Researcher: What is the target, and where does the binder sit?

Modeller: It is the small subunit of exodeoxyribonuclease 7 from Alphaproteobacteria, possibly just one domain. The binder is a nanobody, and its site spans the target's helices and N-terminal loop. Every structure and binding effect here is computed, not measured.

Researcher: The target sequence is MTTTLSFEDAMKRLEEIVQFLERGNIPLEEAVQAYEEGMILKQFCLEKLEHAQLRIEKVAGVPKKEPESVE

The starting nanobody is QVQLVESGGGLVQPGRSLRLSCAASGYPISLSTNAWYRQAPGKQRELVASINVLDITKYADSVKGRFTISRDNGKNTVYLQMNSLKPEDTAVYYCNVRKDGYWGQGTQVTVSS

Modelled complex:
């Protein structure tokens, strides 16, 4: 996946989709499409948060997880 | 209701460029996949380029490196920049917003040699 979309911009689009879905009187097909696009944005945002958490753990010295196999 | 209006087509010589526009109303285009299709006489409509909600683009092999899809979210408009045009690019070009399957009227592109 190659995109330059920022976390902040993706969150803004996700928020706009949620606002669109909260409107009354939305044709069903438009609602379904908006929901599907929202799921794509959500997954992207979650991946960005996961990568940010890993960077924070590296900087802060968070203890590494106990490995399942000790080498 | 989503409405789509394509423009920018015309007659050009091979090797030249055109920029197609698709003005949309009724839904912010940045919140969905947008696409350009084309249909040459006697052929099936084919996907030319698409841009999804993450701004990830895809292109037909026949146009890669020559065509660029983009959008201006502030104008709610999708573009197709067509460089190095060839006679085989001659077709009616259609903008598509995937929701509801709405299509514009199409804009004719003719590349004459």
């Amino acid at each position: 996946m190659t995109t330059t979309l920022s976390f902040e911009d993706a969150m803004k689009r996700l928020e706009e989709i949620v606002q669109f879905l909260e409107r009354g009187n939305i044709p069903l097909e438009e609602a379904v499409q908006a929901y599907e696009e929202g799921m794509i944005l959500k997954q992207f945002c979650l991946e960005k948060l996961e990568h940010a958490q890993l960077r924070i753990e590296k900087v802060a010295g968070v203890p590494k997880k106990e490995p399942e196999s000790v080498e | 209701q989503v409405q789509l209006v394509e423009s920018g087509g015309g007659l050009v010589q091979p090797g030249r460029s055109l920029r197609l526009s698709c003005a949309a109303s009724g839904y912010p285009i940045s919140l969905s996949t947008n696409a350009w299709y084309r249909q040459a006489p006697g052929k099936q409509r084919e996907l030319v380029a698409s841009i999804n909600v993450l701004d990830i683009t895809k292109y037909a092999d026949s146009v890669k490196g020559r065509f660029t899809i983009s959008r201006d979210n502030g104008k709610n408009t999708v573009y197709l920049q067509m460089n190095s045009l060839k006679p085989e690019d001659t077709a009616v070009y259609y903008c598509n917003v995937r929701k509801d399957g709405y299509w514009g009227q199409g804009t004719q592109v003719t590349v004459s040699s």

Numbering is sequential along each chain, with no antibody scheme. Mutations are in the nanobody, and each trial builds on the parent sequence, the best design so far. What does p.Val53Ile do?

Modeller: Val53, in CDR2, rests against the target's Glu37, Ile40 and Leu41, and makes a backbone hydrogen bond to its Arg13. The mutation is predicted to be neutral and is not kept. Isoleucine preserves these contacts, probably because it is similarly branched and hydrophobic. Elsewhere, the binder's Arg98 gains a hydrogen bond to the target's Gln33.

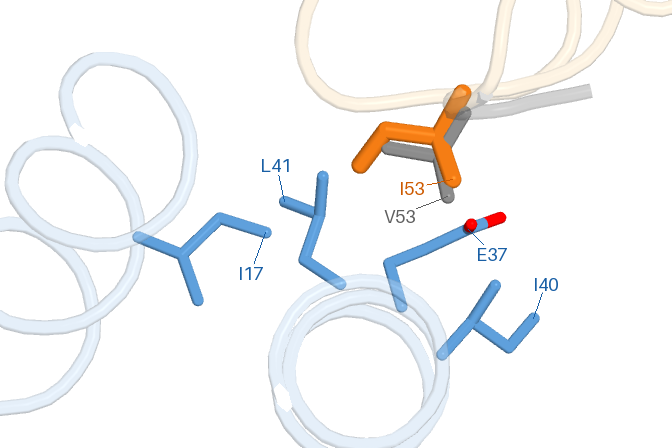
p.Val53Ile near the target's Ile17, Glu37, Ile40 and Leu41, with the old side chain gray, the new one orange and target residues blue. Each close-up shows one of several predicted models, with close polar atoms joined by dashes; the discussion ignores those that don't recur across predictions.

Researcher: And p.Ser32Tyr/p.Leu54Phe/p.Asp100Glu?

Modeller: Ser32 in CDR1 grazes the target's Glu37, and Asp100 in CDR3 its Glu29 and Gln33. Leu54 in CDR2 lies against its Ile40, Leu41 and Phe44, with a backbone hydrogen bond to Thr3. The trial scores far below the parent sequence, with no reliable pose. The new rings may crowd the interface, but no single mutation can be blamed.

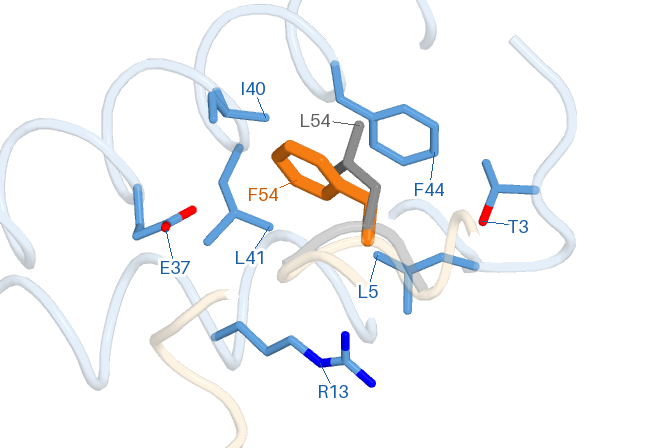
p.Leu54Phe laid onto the earlier pose, near the target's Thr3, Ile40, Leu41 and Phe44.

Researcher: What about p.Ile29Val/p.Leu31Phe/p.Asn34Gln, all in CDR1?

Modeller: Ile29 and Asn34 have no lasting target contact, while Leu31 nestles against the target's Arg13, Glu16 and Ile17. The combination is predicted to weaken binding greatly, and its placement is uncertain. Phenylalanine may not fit where leucine does, though the other mutations could also disturb the loop.

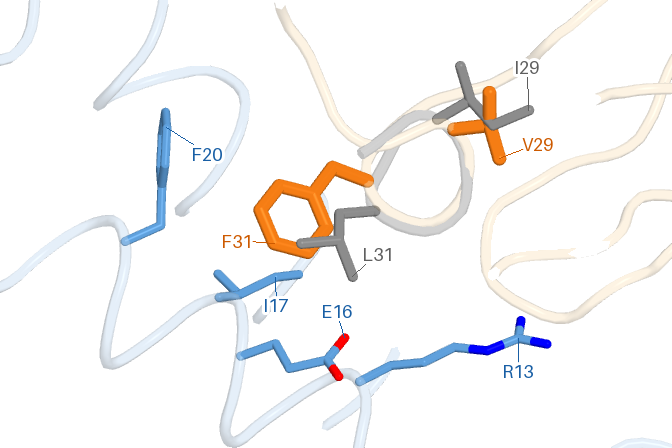
p.Leu31Phe and p.Ile29Val with the target's Arg13, Glu16, Ile17 and Phe20.

Researcher: How does p.Tyr27Phe/p.Leu31Arg/p.Val53Ser fare?

Modeller: Tyr27, in CDR1, leans on the target's Phe20; Leu31 covers its Ile17, and Val53 its Ile40 and Leu41. This set is predicted to be deleterious, and no dependable pose emerges. Replacing two hydrophobic side chains with a charged and a polar one plausibly leaves those greasy surfaces poorly matched.

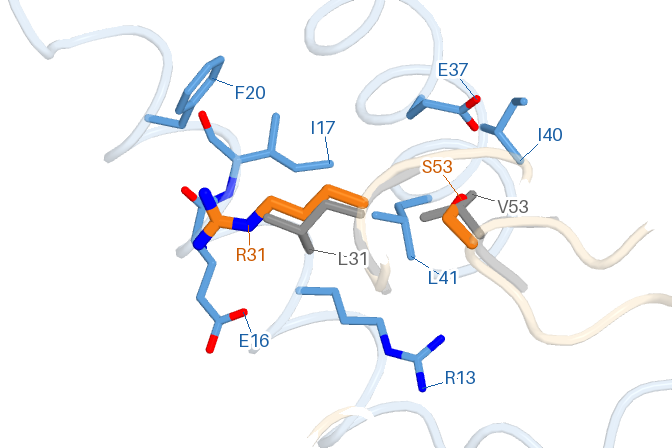
p.Val53Ser and p.Leu31Arg overlaid on the earlier pose, beside the target's Arg13, Ile17, Ile40 and Leu41.

Researcher: What happens with p.Ser30Gly/p.Thr57Ile/p.Gly101Lys?

Modeller: Ser30, in CDR1, just brushes the target's Arg13. Thr57 in CDR2 and Gly101 in CDR3 make no consistent contact. The variant scores below the parent sequence. Gly30 still brushes Arg13, Ile57 grazes the target's Met1, and Lys101 forms a salt bridge with its Glu29. The binder's Pro28 replaces Tyr27 against Phe20, and Val53 leaves Glu37. The new charge pair apparently cannot offset the other changes.

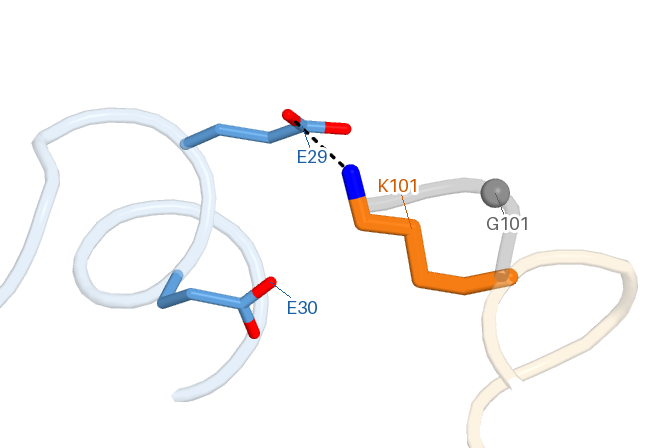
p.Gly101Lys with the target's Glu29 and Glu30.

Researcher: And p.Ser30Gly alone?

Modeller: Serine has only that light contact with the target's Arg13. The mutation is predicted to weaken binding. Glycine keeps the contact, and the binder's Arg98 gains a hydrogen bond to the target's Gln33, so contacts do not explain the loss. Glycine may make CDR1 too flexible.

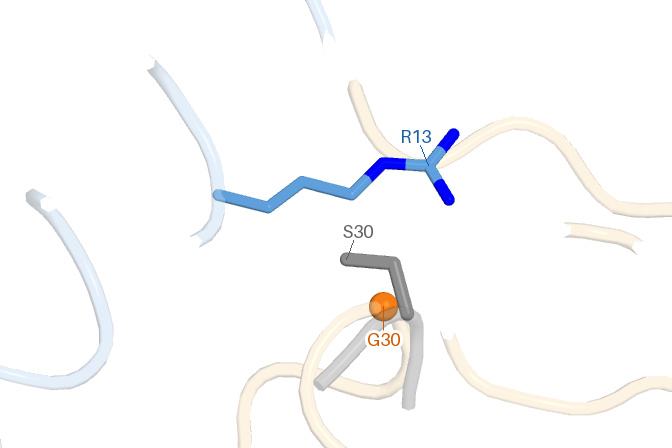
p.Ser30Gly beside the target's Arg13.

Researcher: What of p.Ser30Glu/p.Leu31Phe/p.Gly101Lys?

Modeller: Ser30 and Leu31 both meet the target's Arg13, Leu31 also reaching Glu16 and Ile17, while Gly101 has no regular partner. Together the mutations are predicted to be strongly deleterious, leaving no trustworthy pose. Enlarging two adjacent CDR1 residues could disrupt their fit against the helix.

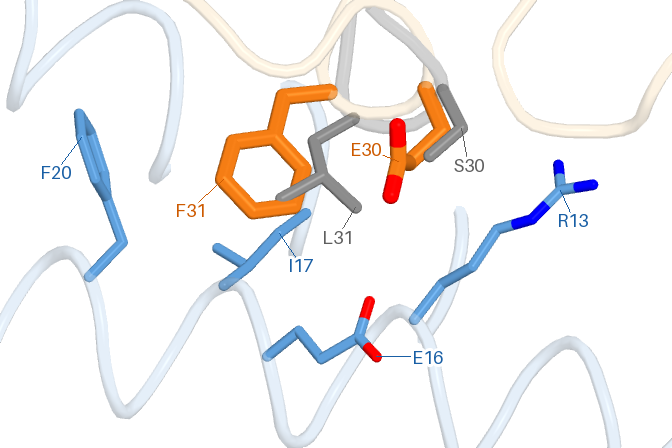
p.Leu31Phe and p.Ser30Glu near the target's Arg13, Glu16, Ile17 and Phe20.

Researcher: How about p.Asp55Leu/p.Ile56Phe/p.Arg98Asn?

Modeller: In CDR2, Asp55 forms a salt bridge with the target's Arg13, and Ile56 lies against its Met1 and Thr3. Arg98, in CDR3, skims its Gln33. This trial scores well below the parent sequence and cannot be placed reliably. Leucine cannot pair with arginine's charge, which is one possible cause among the three mutations.

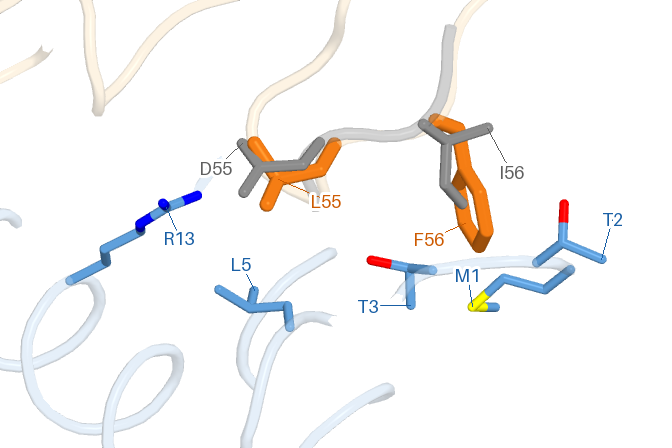
p.Ile56Phe and p.Asp55Leu set on the earlier pose, near the target's Met1, Thr3 and Arg13.

Researcher: What does p.Ser30Glu do by itself?

Modeller: Ser30 sits at the edge of the target's Arg13. Glutamate there is predicted to weaken binding sharply, and the pose becomes uncertain. Pairing with Arg13 might seem attractive, but the longer side chain may lack room or be repelled by the target's Glu16. Since glycine also loses ground, serine probably suits the local shape.

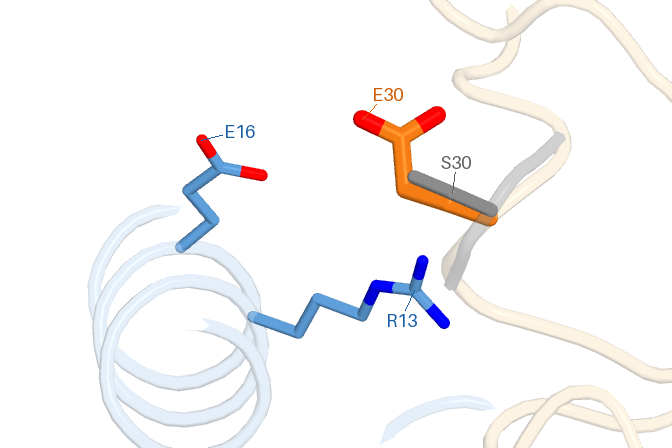
p.Ser30Glu superimposed on the earlier pose, with the target's Arg13 and Glu16.

Researcher: And p.Leu31His/p.Ser32Phe/p.Arg98Leu?

Modeller: Leu31 fits against the target's Arg13, Glu16 and Ile17, whereas Ser32 and Arg98 only graze its Glu37 and Gln33, respectively. The prediction is strongly deleterious, without a credible pose. Adjacent rings may overfill the space along CDR1, although their effect cannot be separated from losing the arginine.

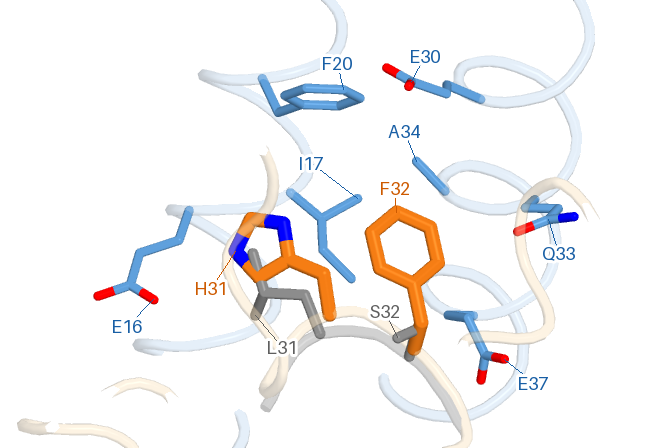
p.Leu31His and p.Ser32Phe laid onto the earlier pose, near the target's Glu16, Ile17, Phe20 and Glu37.

Researcher: What about p.Leu31Phe alone?

Modeller: It replaces the leucine lying against the target's Arg13, Glu16 and Ile17. The variant scores far below the parent sequence and has no dependable placement. This mutation alone could therefore account for the losses in both combinations containing it. Phenylalanine is hydrophobic too, so size and shape seem to matter here.

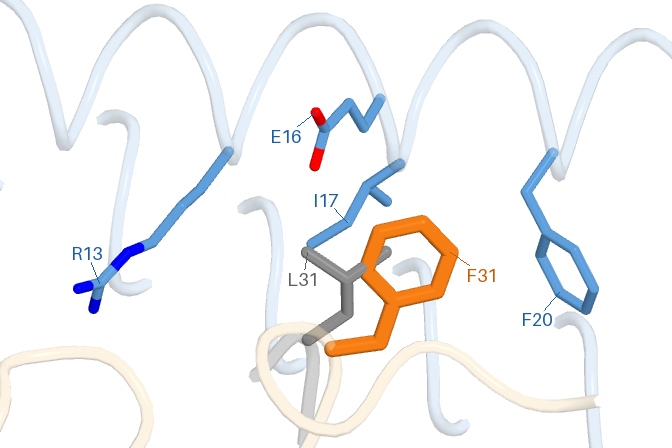
p.Leu31Phe with the target's Arg13, Glu16, Ile17 and Phe20.

Researcher: How does p.Tyr102Asn compare?

Modeller: Tyr102, in CDR3, has no persistent target contact. The mutation is predicted to strengthen binding, and this variant becomes the parent sequence. Asn102 has no such contact either, so the effect may be indirect, perhaps through loop shape. In the new parent sequence, the binder's Arg98 forms a salt bridge with the target's Glu30, and Ser30 rests more fully on Arg13.

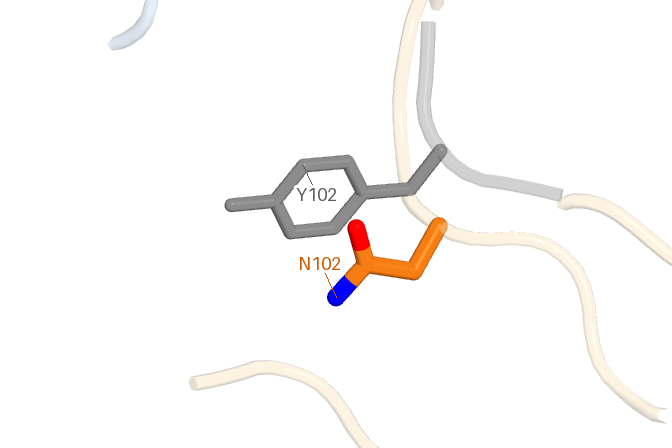
p.Tyr102Asn, with no target residue close enough to be drawn.

Researcher: With Asn102 in place, what does p.Leu31Met/p.Asp55Tyr/p.Arg98His do?

Modeller: Leu31 still meets the target's Arg13, Glu16 and Ile17, and Asp55 pairs with Arg13. Arg98 lies along the target's Glu30, adding a hydrogen bond to its backbone besides the salt bridge. The set is predicted to weaken binding substantially, and no reliable pose remains. Tyrosine and a mostly uncharged histidine would probably sustain neither salt bridge.

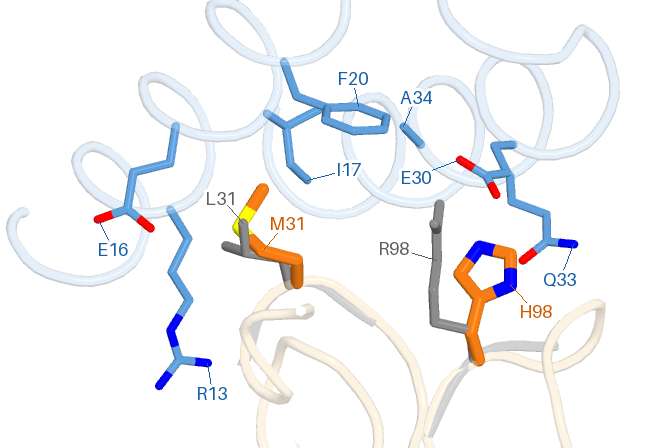
p.Leu31Met and p.Arg98His overlaid on the earlier pose, near the target's Arg13, Ile17, Glu30 and Gln33.

Researcher: And p.Ser30Arg/p.Leu54Phe/p.Asp55Val?

Modeller: Ser30 and Asp55 both contact the target's Arg13, and Leu54 covers its Ile40, Leu41 and Phe44. These mutations are predicted to be highly deleterious, with the binder's position unresolved. Adding a positive charge near Arg13 while removing its acidic partner could cause repulsion, and Phe54 may also fit poorly.

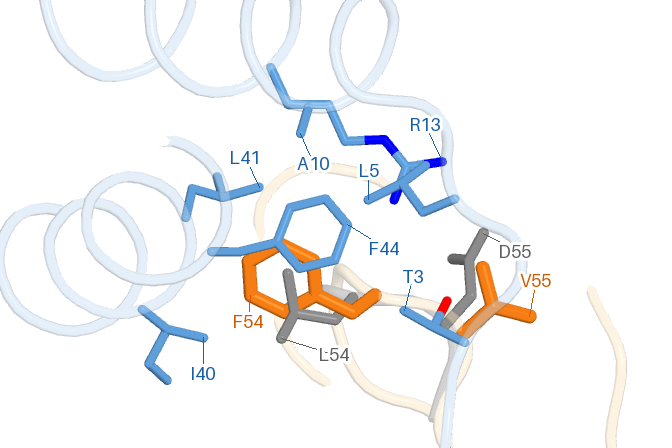
p.Leu54Phe and p.Asp55Val set on the earlier pose, near the target's Arg13, Ile40, Leu41 and Phe44.

Researcher: What does p.Val53Ile do in this parent sequence?

Modeller: Val53 here touches the target's Ile40 and Leu41 and keeps its backbone hydrogen bond to Arg13. The variant scores about level with the parent sequence, which stays unchanged. Ile53 retains those contacts and reaches the target's Glu37, but the binder's Leu54 loses Leu41, so gain and loss may cancel.

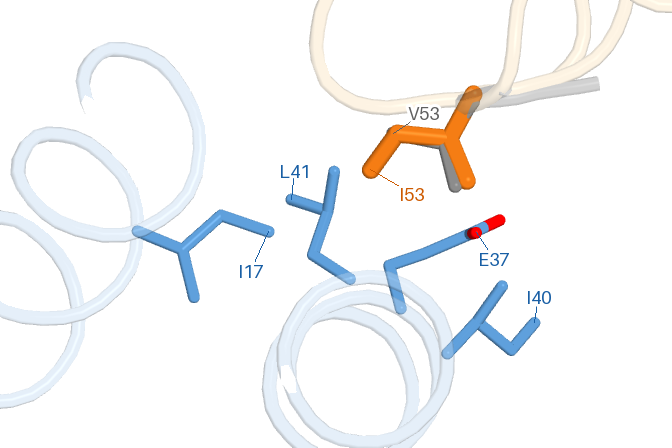
p.Val53Ile among the target's Ile17, Glu37, Ile40 and Leu41.

Researcher: What about p.Thr33Arg/p.Val53Ile/p.Gly101Ser?

Modeller: Thr33, in CDR1, hydrogen-bonds to the target's Glu37 in the starting design but now only grazes it. Val53 lies on its Ile40 and Leu41, and Gly101 has no stable contact. The combination is predicted to be beneficial and becomes the parent sequence. Ile53 reaches Glu37, Arg33 merely brushes it, and Ser101 finds no steady partner, while Arg98 loses its hydrogen bond to the backbone of the target's Glu30. These contacts leave the gain unexplained. Arginine may suit the acidic surroundings, but no mutation can be credited individually, and Ile53 alone is predicted to be neutral.

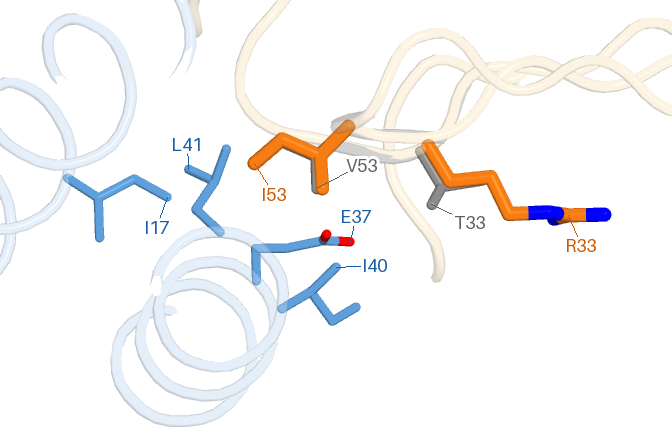
p.Val53Ile and p.Thr33Arg with the target's Ile17, Glu37, Ile40 and Leu41.

Researcher: On that background, how does p.Ser30Phe/p.Asp55Ser/p.Ile56Leu fare?

Modeller: Ser30 rests on the target's Arg13, Asp55 pairs with that arginine, and Ile56 meets its Met1 and Thr3. The trial scores far below the parent sequence and yields no convincing pose. A bulky ring at position 30 and the loss of the acid at 55 could both unsettle the fit around Arg13.

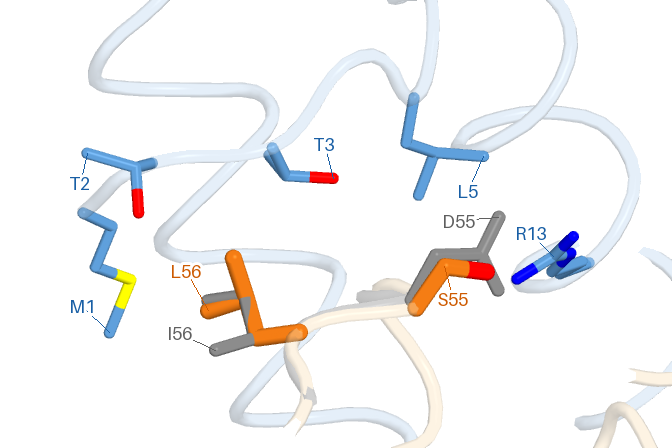
p.Ile56Leu and p.Asp55Ser superimposed on the earlier pose, near the target's Met1, Thr3 and Arg13.

Researcher: And p.Leu31Lys/p.Asp55Pro/p.Ile56Val?

Modeller: Leu31 lies against the target's Arg13, Glu16 and Ile17, Asp55 bridges to Arg13, and Ile56 contacts Met1 and Thr3. Binding is predicted to weaken greatly, with no reliable placement. Lysine would bring positive charge near Arg13, while proline removes the salt bridge and may distort CDR2. Their separate effects are unknown.

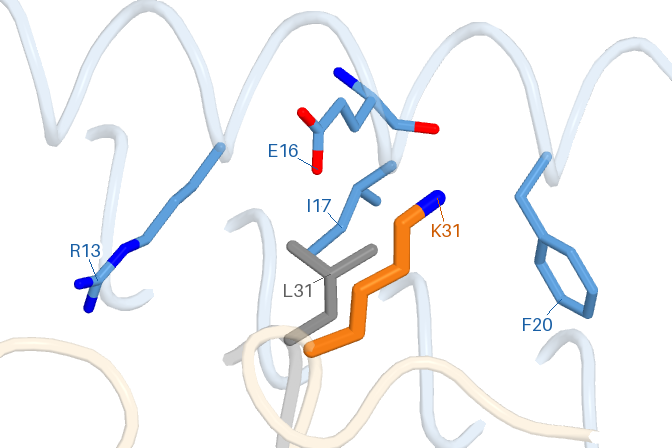
p.Leu31Lys laid onto the earlier pose, with the target's Arg13, Glu16, Ile17 and Phe20.

Researcher: Which design is best overall?

Modeller: The one carrying p.Thr33Arg/p.Val53Ile/p.Gly101Ser/p.Tyr102Asn. It scores far above the starting nanobody, and its predicted interface is moderately confident.

Its sequence is QVQLVESGGGLVQPGRSLRLSCAASGYPISLSRNAWYRQAPGKQRELVASINILDITKYADSVKGRFTISRDNGKNTVYLQMNSLKPEDTAVYYCNVRKDSNWGQGTQVTVSS

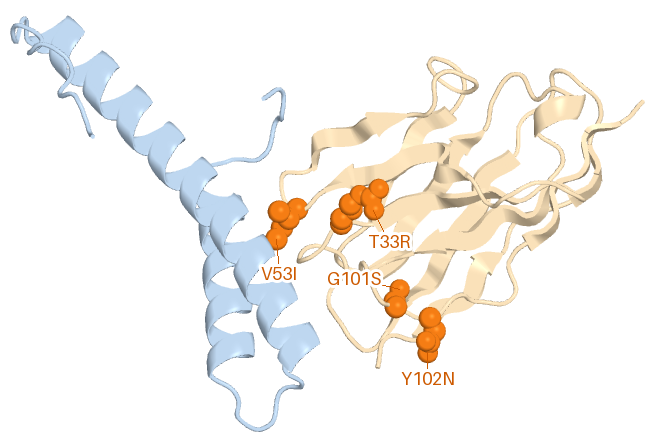
The final complex, with the target pale blue, the binder pale orange and side chains that differ from the start as orange spheres.

Researcher: What does this target want from a binder?

Modeller: The predictions favor a close fit around the target's Arg13, with serine at binder position 30, leucine at 31 and an acid at 55. Single mutations support the first two. The case for Asp55 rests on its salt bridge and on combined mutations.

They also favor hydrophobic cover: valine or isoleucine at 53 against the target's Ile40 and Leu41, Leu54 against its Ile40 and Phe44, Ile56 on its N-terminus, and Tyr27 on its Phe20. In CDR3, Arg98 pairs with the target's Glu30, and Asp100 hydrogen-bonds to its Gln33 despite lying near the like-charged Glu29. Asparagine is preferred to tyrosine at 102, and Arg33 and Ser101 are supported only together with Ile53.

The clearest things to avoid are glycine or glutamate at 30 and phenylalanine at 31. More tentatively, the predictions disfavor rings at 32 or 54, positive charge at 30 or 31, and giving up Asp55 or Arg98.